Client: A phenylalanine on a target helix, with my minibinder's side chains gathered around it, is the landmark of this site. The target is a DUF6378 domain-containing protein from Dyella.

Target sequence: MKPKSVIVQGPMGCGKTTNGKRIADFLGLNHLVDDWNPADGMQANGSCYLTSFHPAMLPEGVDVLHYADVMAAVNTRDALRPKDASEILYCAADALGDRAEIRDQADGERSMARAIAAFNAVHGTSLTELQGWNFMLVLKIARSSAGRVHVDDYTDAAGYAALAGECAQRIHQAAA

Starting binder: FFSFSSSEEDEQDFRFFLAWMEMMAEGNIDAASAAEIMKKYDLTPEEFDELYPIFRAMIEASNQ

Predicted starting complex, target first:
């Protein structure tokens, strides 16, 4: 039996066209109708209807999902799929690149260095940024050992190890 | 940097980070003192039991 048809609603430009096939596949729906107008009608089963029409204009009694919510689920499922080691490293590199762009937009300041400096000022301690990155690496290893397989923990661990390495190099260069 | 894994679940990781910083500031910390710090940051006994051996090992290694 074919699954019930679903409407996926989101604003223009949200990514429905680019990700529509991923969404339909995730929902188990074999037919995709992009840029769907409710006036064209719909099949009761088997179809994924992508639309920017306001939710109030959509037919009653049909499952309506918001694009952002379904994409979050799709991305979560994709994050849990088996990945080889090279792909895990590429995922970590992508995340580091995204972080650098956000940092440049948001003020350019490193959050770990800032958190450690603030703590040291309040408590009169001498903790280091490198200790902070190493702790986050160890935390991700510990969480991964808790009996659940979360590939994101290993992707995060790889990223924290790289940030620790970058930090250690800066410290060595400054001492030179 | 915390935004590297900045989902809603990463607030717990941030509380662990704060607890770790406080444990490092104390130095030679025992299990009772660690439990008080974990409680201060709303970390449950289950979370404490899972992660404390690792925190203790990190503290002991940095004191060597």
């Amino acid at each position: 039996m074919k699954p019930k048809s679903v409407i996926v609603q989101g604003p223009m430009g949200c990514g429905k066209t680019t990700n529509g096939k991923r969404i339909a596949d995730f929902l188990g729906l074999n037919h995709l109708v992009d840029d769907w107008n409710p006036a064209d009608g719909m099949q009761a089963n088997g179809s994924c209807y992508l639309t920017s029409f306001h939710p109030a204009m959509l037919p009653e009694g049909v499952d309506v999902l918001h694009y952002a919510d379904v994409m979050a689920a799709v991305n979560t499922r994709d994050a849990l799929r088996p990945k080889d080691a090279s792909e895990i490293l590429y995922c970590a590199a992508d995340a580091l690149g995204d972080r650098a762009e956000i940092r440049d937009q948001a003020d350019g300041e490193r959050s770990m260095a800032r958190a450690i400096a603030a703590f040291n000022a309040v408590h009169g301690t001498s903790l280091t940024e490198l200790q902070g990155w190493n702790f986050m690496l160890v935390l991700k290893i510990a969480r991964s050992s808790a009996g659940r397989v979360h590939v994101d923990d290993y992707t995060d661990a790889a990223g924290y190890a790289a940030l620790a390495g970058e930090c250690a190099q800066r410290i060595h260069q400054a001492a030179a | 940097f915390f935004s590297f894994s900045s989902s809603e679940e990463d607030e717990q990781d941030f509380r662990f980070f704060l607890a770790w910083m406080e444990m490092m500031a104390e130095g030679n910390i025992d299990a009772a003192s660690a439990a008080e710090i974990m409680k201060k940051y709303d970390l449950t006994p289950e979370e404490f039991d899972e992660l404390y051996p690792i925190f203790r090992a990190m503290i002991e290694a940095s004191n060597q």

Consultant: That is target F135, met by binder F17, W20, F55 and M58. Nearby, target K140 and R143 offer positive charge, while A95, L96, D156, G159 and Y160 line a pocket holding binder F4. All structures and binding effects here are computed, not measured. Each step is compared with the template, the best design so far.

Client: Does D to Y at position 13 compromise binding relative to the starting template?

Consultant: Yes, it is predicted to. Binder D13, in the first helix, rests against target L139 and forms salt bridges with K140 and R143. The variant has no reliable pose, plausibly because a bulky, neutral ring cannot replace those charge pairs.

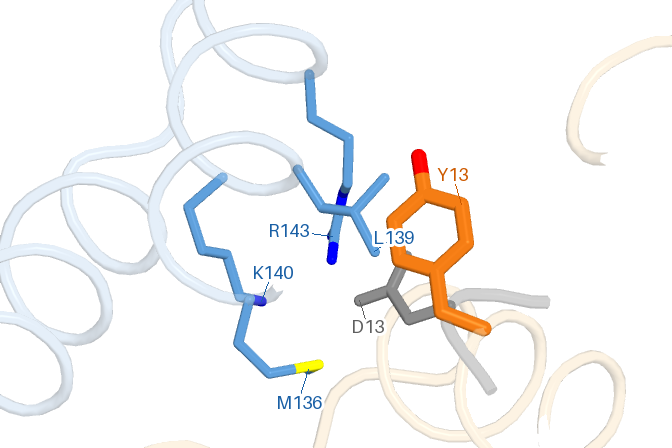
D to Y at position 13 near target L139, K140 and R143, with the old side chain gray, the new one orange and target residues blue. The close-ups each come from a single predicted structure, whose polar contacts are dashed; only those that persist from model to model count as bonds in the text.

Client: With F to P at position 2, is binding tightened or loosened?

Consultant: Seemingly neither, in the model. In the binder's opening loop, F2 leans on target M136, while proline reaches M112 and W133. Binder D13 picks up M136, so the loss may be offset. The template stays.

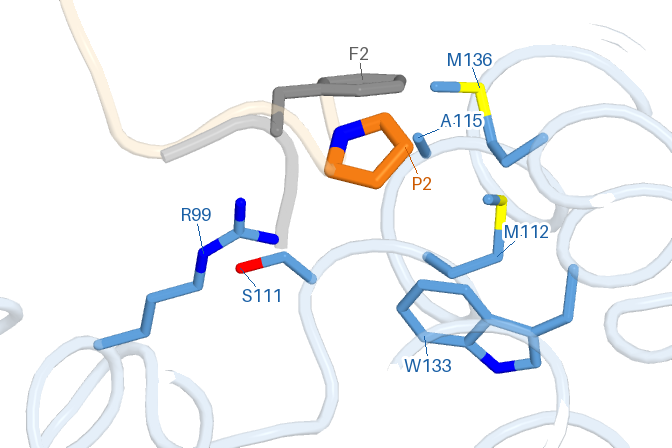
F to P at position 2, beside target M112, W133 and M136.

Client: Can you tell me how binding shifts, if at all, with F to N at position 4?

Consultant: No real shift is predicted. Binder F4 fills the target pocket, whereas asparagine only grazes A95, D156 and their neighbors. The contacts don't explain why losing that packing costs so little. The template keeps F4.

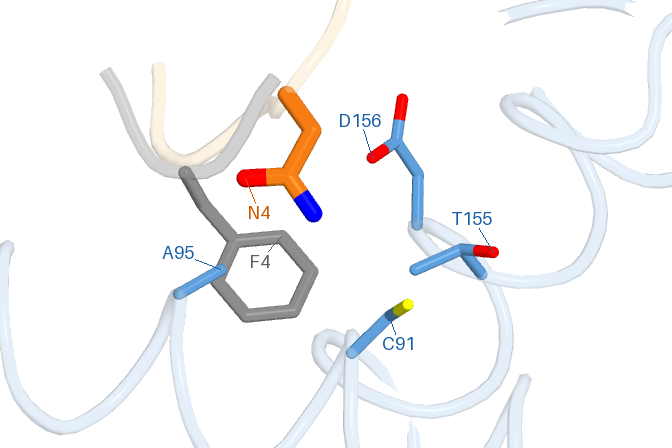
F to N at position 4 near target A95, T155 and D156, with the old binder laid onto the new pose.

Client: Does M to A at position 58 compromise binding?

Consultant: No, it is predicted to match the template, which stays. In the binder's third helix, M58 touches target F135 and V138; alanine keeps only V138. The pose moves, and binder E9 pairs with target K140 while F17 loses M112 and M136, so gains and losses may cancel.

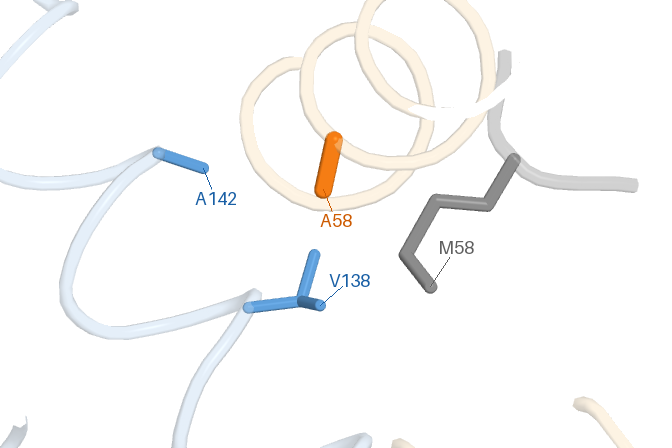
M to A at position 58 near target V138 and A142, with the old binder laid onto the new pose.

Client: With F to K at position 4 and D to N at position 13, is binding tightened or loosened?

Consultant: Loosened, by the look of the prediction, and no dependable pose emerges. Lysine brings charge to a largely nonpolar pocket, and asparagine lacks the charge that pairs with target K140 and R143. Either swap could be responsible.

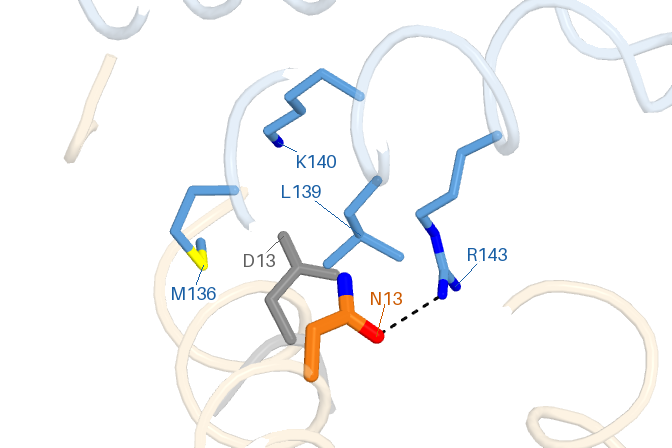
D to N at position 13, beside target L139, K140 and R143.

Client: How does binding shift with F to M at position 4 and E to K at position 22?

Consultant: Downward, as computed. Methionine replaces the ring in the pocket, and lysine reverses the charge of a first-helix residue that only brushes target F119. With both swaps together and the placement uncertain, I cannot separate their effects.

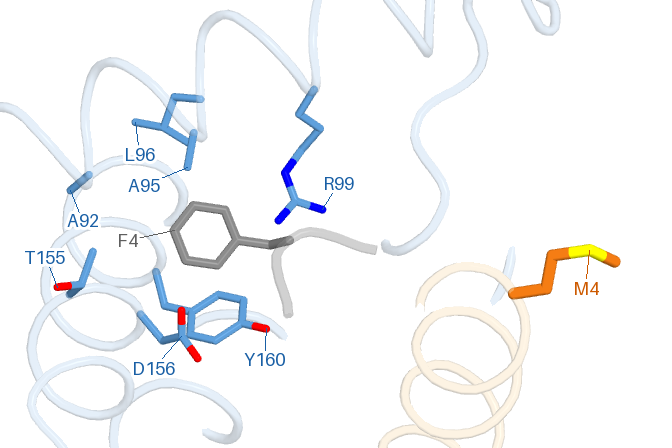
F to M at position 4 near target A95, L96 and Y160, with the variant laid onto the earlier pose.

Client: Do F to S at position 4 and Q to R at position 12 compromise binding?

Consultant: No, they are a predicted improvement and enter the template. Serine gives up the pocket packing but hydrogen-bonds to target D156, including through the backbone. Binder F2 moves into the pocket, and F1 takes up target M136. Arginine trades binder Q12's hydrogen bond to target R143 for an unpromising closeness of like charges. The loop rearrangement may explain the gain, but neither swap is tested alone.

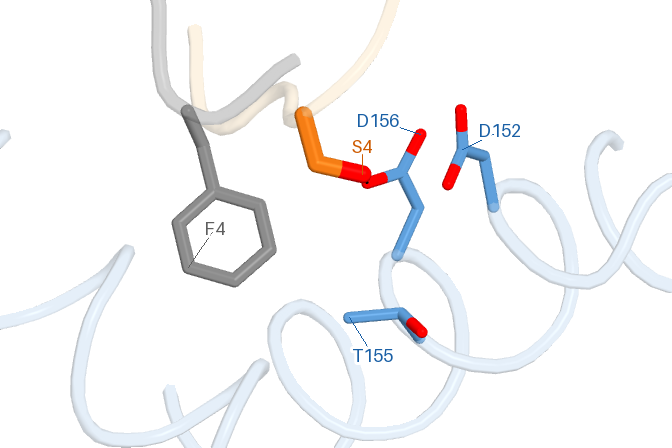
F to S at position 4 near target D152, T155 and D156, with the old binder laid onto the new pose.

Client: With F to Y at position 16 and A to S at position 25, is binding tightened or loosened?

Consultant: Neither, the model suggests. Both sit in the binder's first helix. Tyrosine keeps phenylalanine's contact with target L139 and adds F135 and R143, while serine meets F119 as alanine does. The extra contacts bring no evident net benefit, and neither swap is kept.

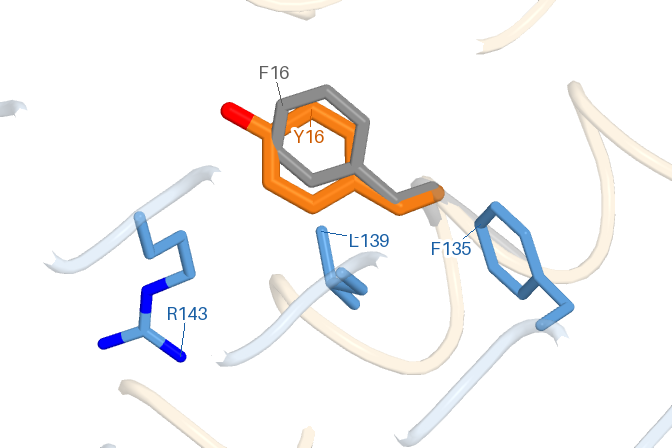
F to Y at position 16, beside target F135, L139 and R143.

Client: Can you tell me how binding shifts with E to K at position 9?

Consultant: It is expected to shift downward. Binder E9, early in the first helix, forms a salt bridge with target R143, though it also lies near the negative D153. Lysine yields no trustworthy pose, suggesting that the positive neighbors matter more.

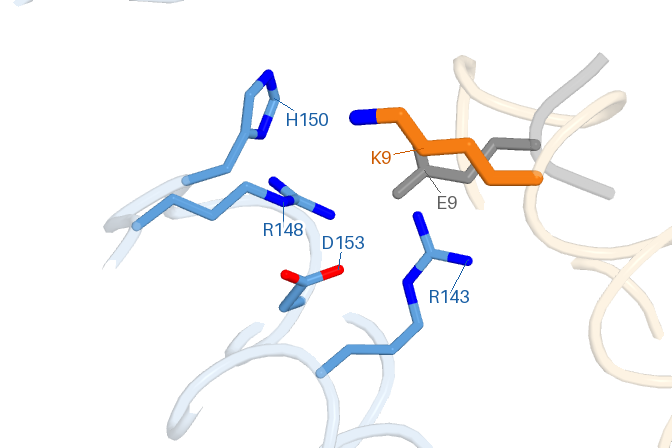
E to K at position 9, beside target R143, R148 and D153.

Client: Does F to M at position 2 compromise binding?

Consultant: Yes, according to the prediction. Binder F2 now nestles among target A92, A95, L96, R99, D156, G159, Y160 and L163, with a backbone hydrogen bond to Y160. Methionine gives no convincing pose; a flexible chain probably fills this pocket less well than a flat ring.

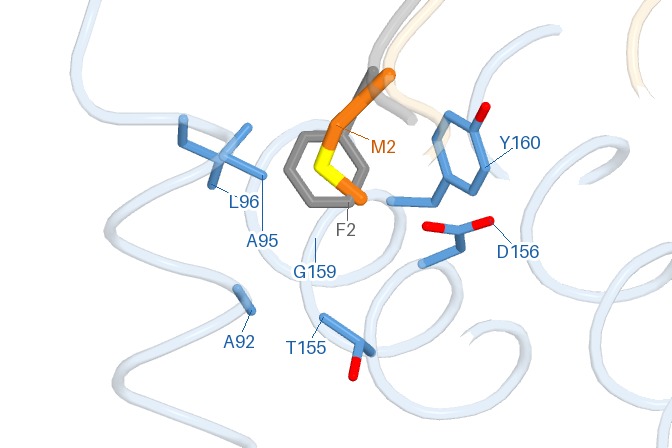
F to M at position 2, among target A95, L96, G159 and Y160.

Client: With F to I at position 1, is binding tightened or loosened?

Consultant: Loosened, in the calculation. Binder F1 lies on target M112 and M136, and methionines make good partners for aromatic rings. Isoleucine is nonpolar too, yet leaves the pose unresolved, perhaps because it is shorter and branched.

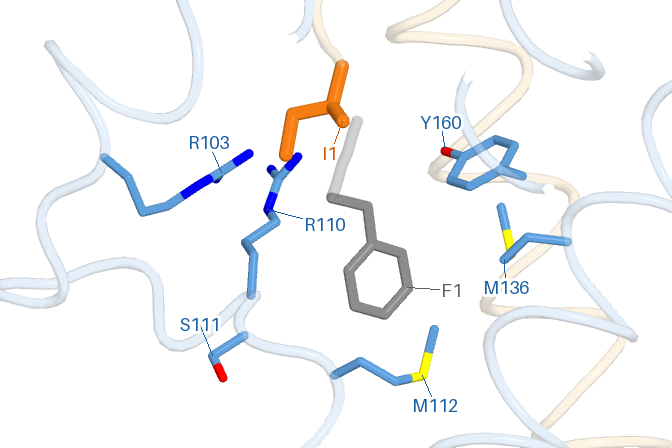
F to I at position 1 near target M112 and M136, with the variant laid onto the earlier pose.

Client: How does binding shift with S to N at position 4?

Consultant: Downward, by prediction. Binder S4's hydrogen bonds to target D156 give way to glancing contacts, and binder F17 loses target A115. Asparagine roughly matches phenylalanine here in the starting design but falls short of serine in this template, suggesting that the small hydroxyl fits D156 better.

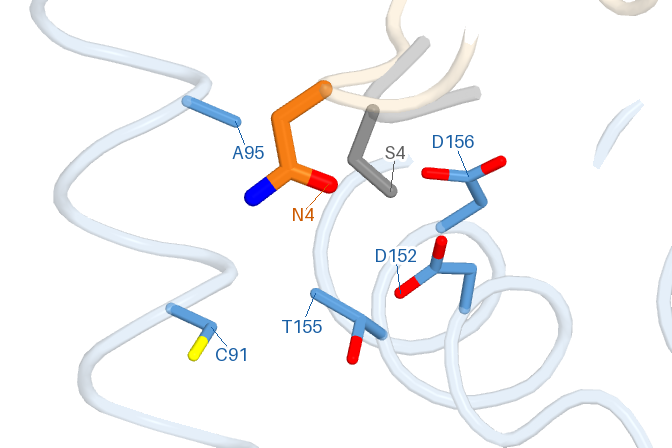
S to N at position 4, beside target D152, T155 and D156.

Client: Does L to Q at position 51 compromise binding?

Consultant: Yes, and the predicted loss is large. Binder L51, in the third helix, sits against target L139 and A142. With glutamine no credible pose remains. A polar amide probably suits that greasy patch poorly and may also unsettle the binder's own helix packing.

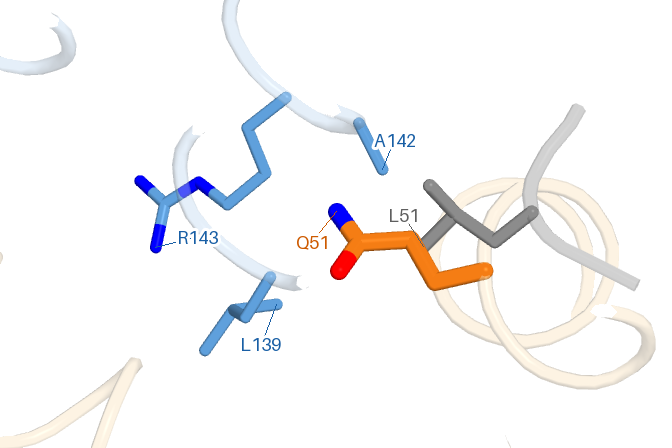
L to Q at position 51, beside target L139, A142 and R143.

Client: With F to E at position 2, is binding tightened or loosened?

Consultant: Loosened, as modelled, with no settled pose. Glutamate removes the ring that covers target A95, L96 and Y160 and would bring negative charge near D156, both likely costs.

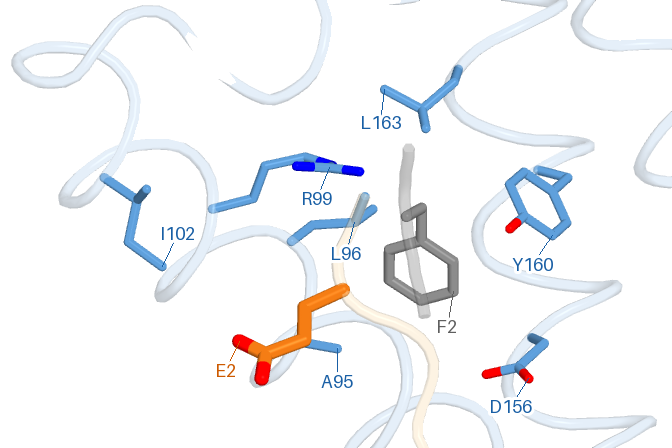
F to E at position 2, among target L96, R99, D156 and Y160.

Client: Can you tell me how binding shifts with F to Q at position 2 and D to A at position 13?

Consultant: Sharply downward, in the prediction, and the placement is unreliable. The binder gives up both its ring in the pocket and D13's salt bridges to target K140 and R143. Each loss could hurt, but their shares are unknown.

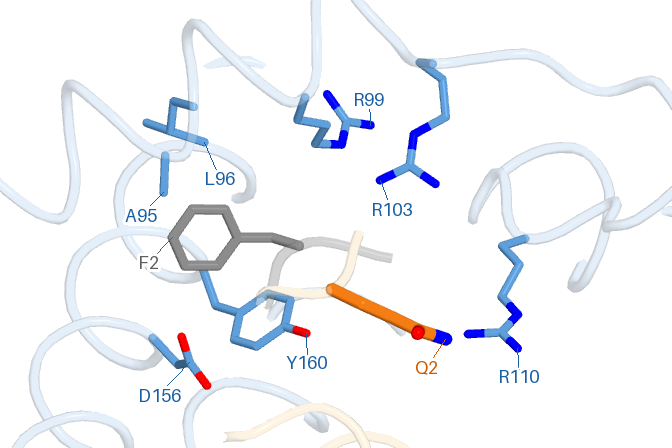
F to Q at position 2 near target L96, R99 and Y160, with the variant laid onto the earlier pose.

Client: Does D to N at position 10 compromise binding?

Consultant: Yes, it is expected to. Binder D10, in the first helix, has no lasting target contact in this template. Asparagine gains hydrogen bonds to target K140 and Y160, but binder F1 and F17 lose M136, and F2 loses L163. The new bonds seem not to repay that packing.

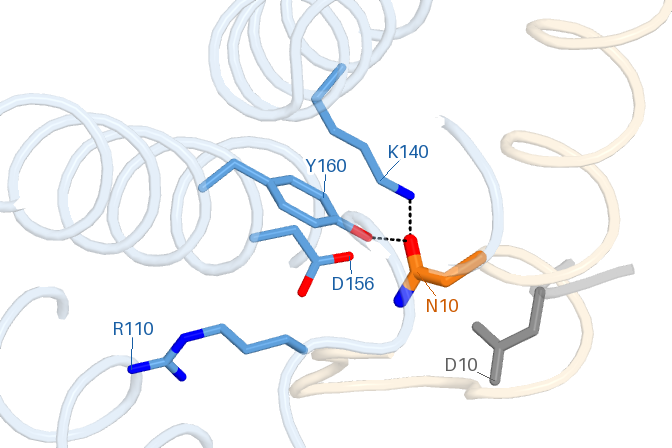
D to N at position 10, beside target K140, D156 and Y160.

Client: With F to M at position 16, is binding tightened or loosened?

Consultant: Greatly tightened, by the look of the prediction, so M16 joins the template. Like phenylalanine, it touches target L139. Around it, binder L51 and I54 gain target F135, and binder E50 pairs with R143, though E9 loses that salt bridge and I54 leaves A142. A slimmer, flexible side chain may let the third helix settle better than either aromatic ring does.

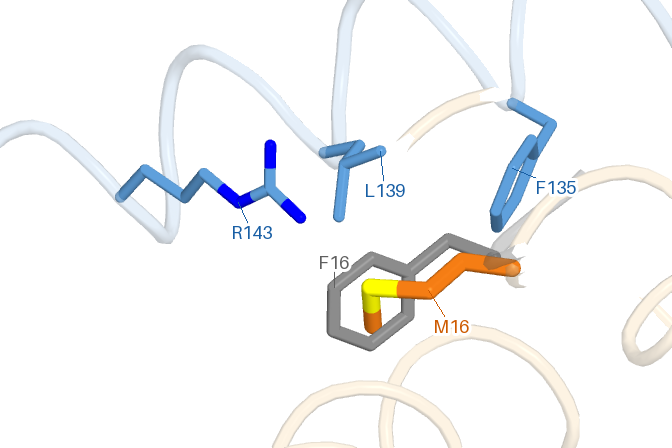
F to M at position 16, beside target F135, L139 and R143.

Client: How does binding shift with A to D at position 35?

Consultant: Upward, as computed, and the swap is kept. Neither residue at this spot in the binder's second helix makes a persistent target contact, so the contacts don't explain the gain.

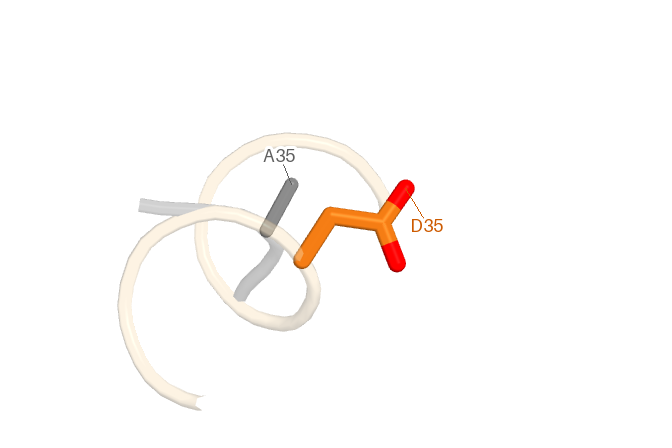
A to D at position 35, with no target residue close enough to be drawn.

Client: Which design is best overall, and what does this target want?

Consultant: The best carries S4, R12, M16 and D35. It is predicted to bind far better than the start, with a confidently modelled interface.

Final binder: FFSSSSSEEDERDFRMFLAWMEMMAEGNIDAASADEIMKKYDLTPEEFDELYPIFRAMIEASNQ

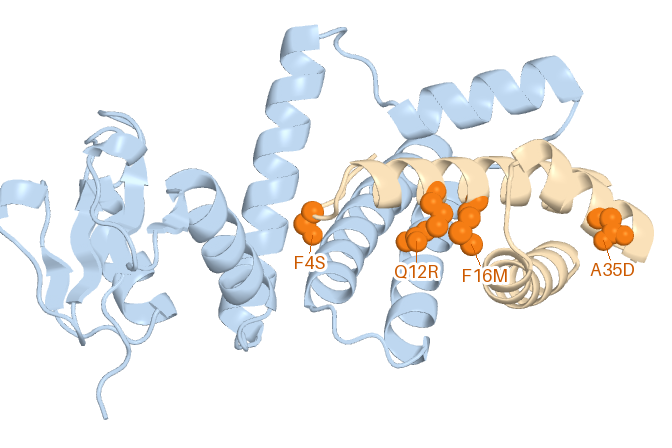
The final complex, with the target pale blue, the binder pale orange and side chains that differ from the start as orange spheres.

Consultant: The predictions favor an aromatic ring at binder position 1 for the target's methionines, another at 2 for the pocket by L96 and Y160, and a small hydrogen-bonding serine at 4 for D156. They favor acidic residues at binder positions 9 and 13, facing the target's positive patch of K140, R143 and R148. Beside target L139 and F135, they prefer flexible methionine at binder position 16 and nonpolar leucine at 51. Binder F17, W20, M21 and M24 cover the nonpolar surface around target F135, F119 and L127, though no swap tests them.

The predictions argue against replacing the ring that fills the rearranged pocket, putting lysine at binder position 9, losing the acid at 13, making 51 polar, or trading nonpolar packing for extra hydrogen bonds at 10.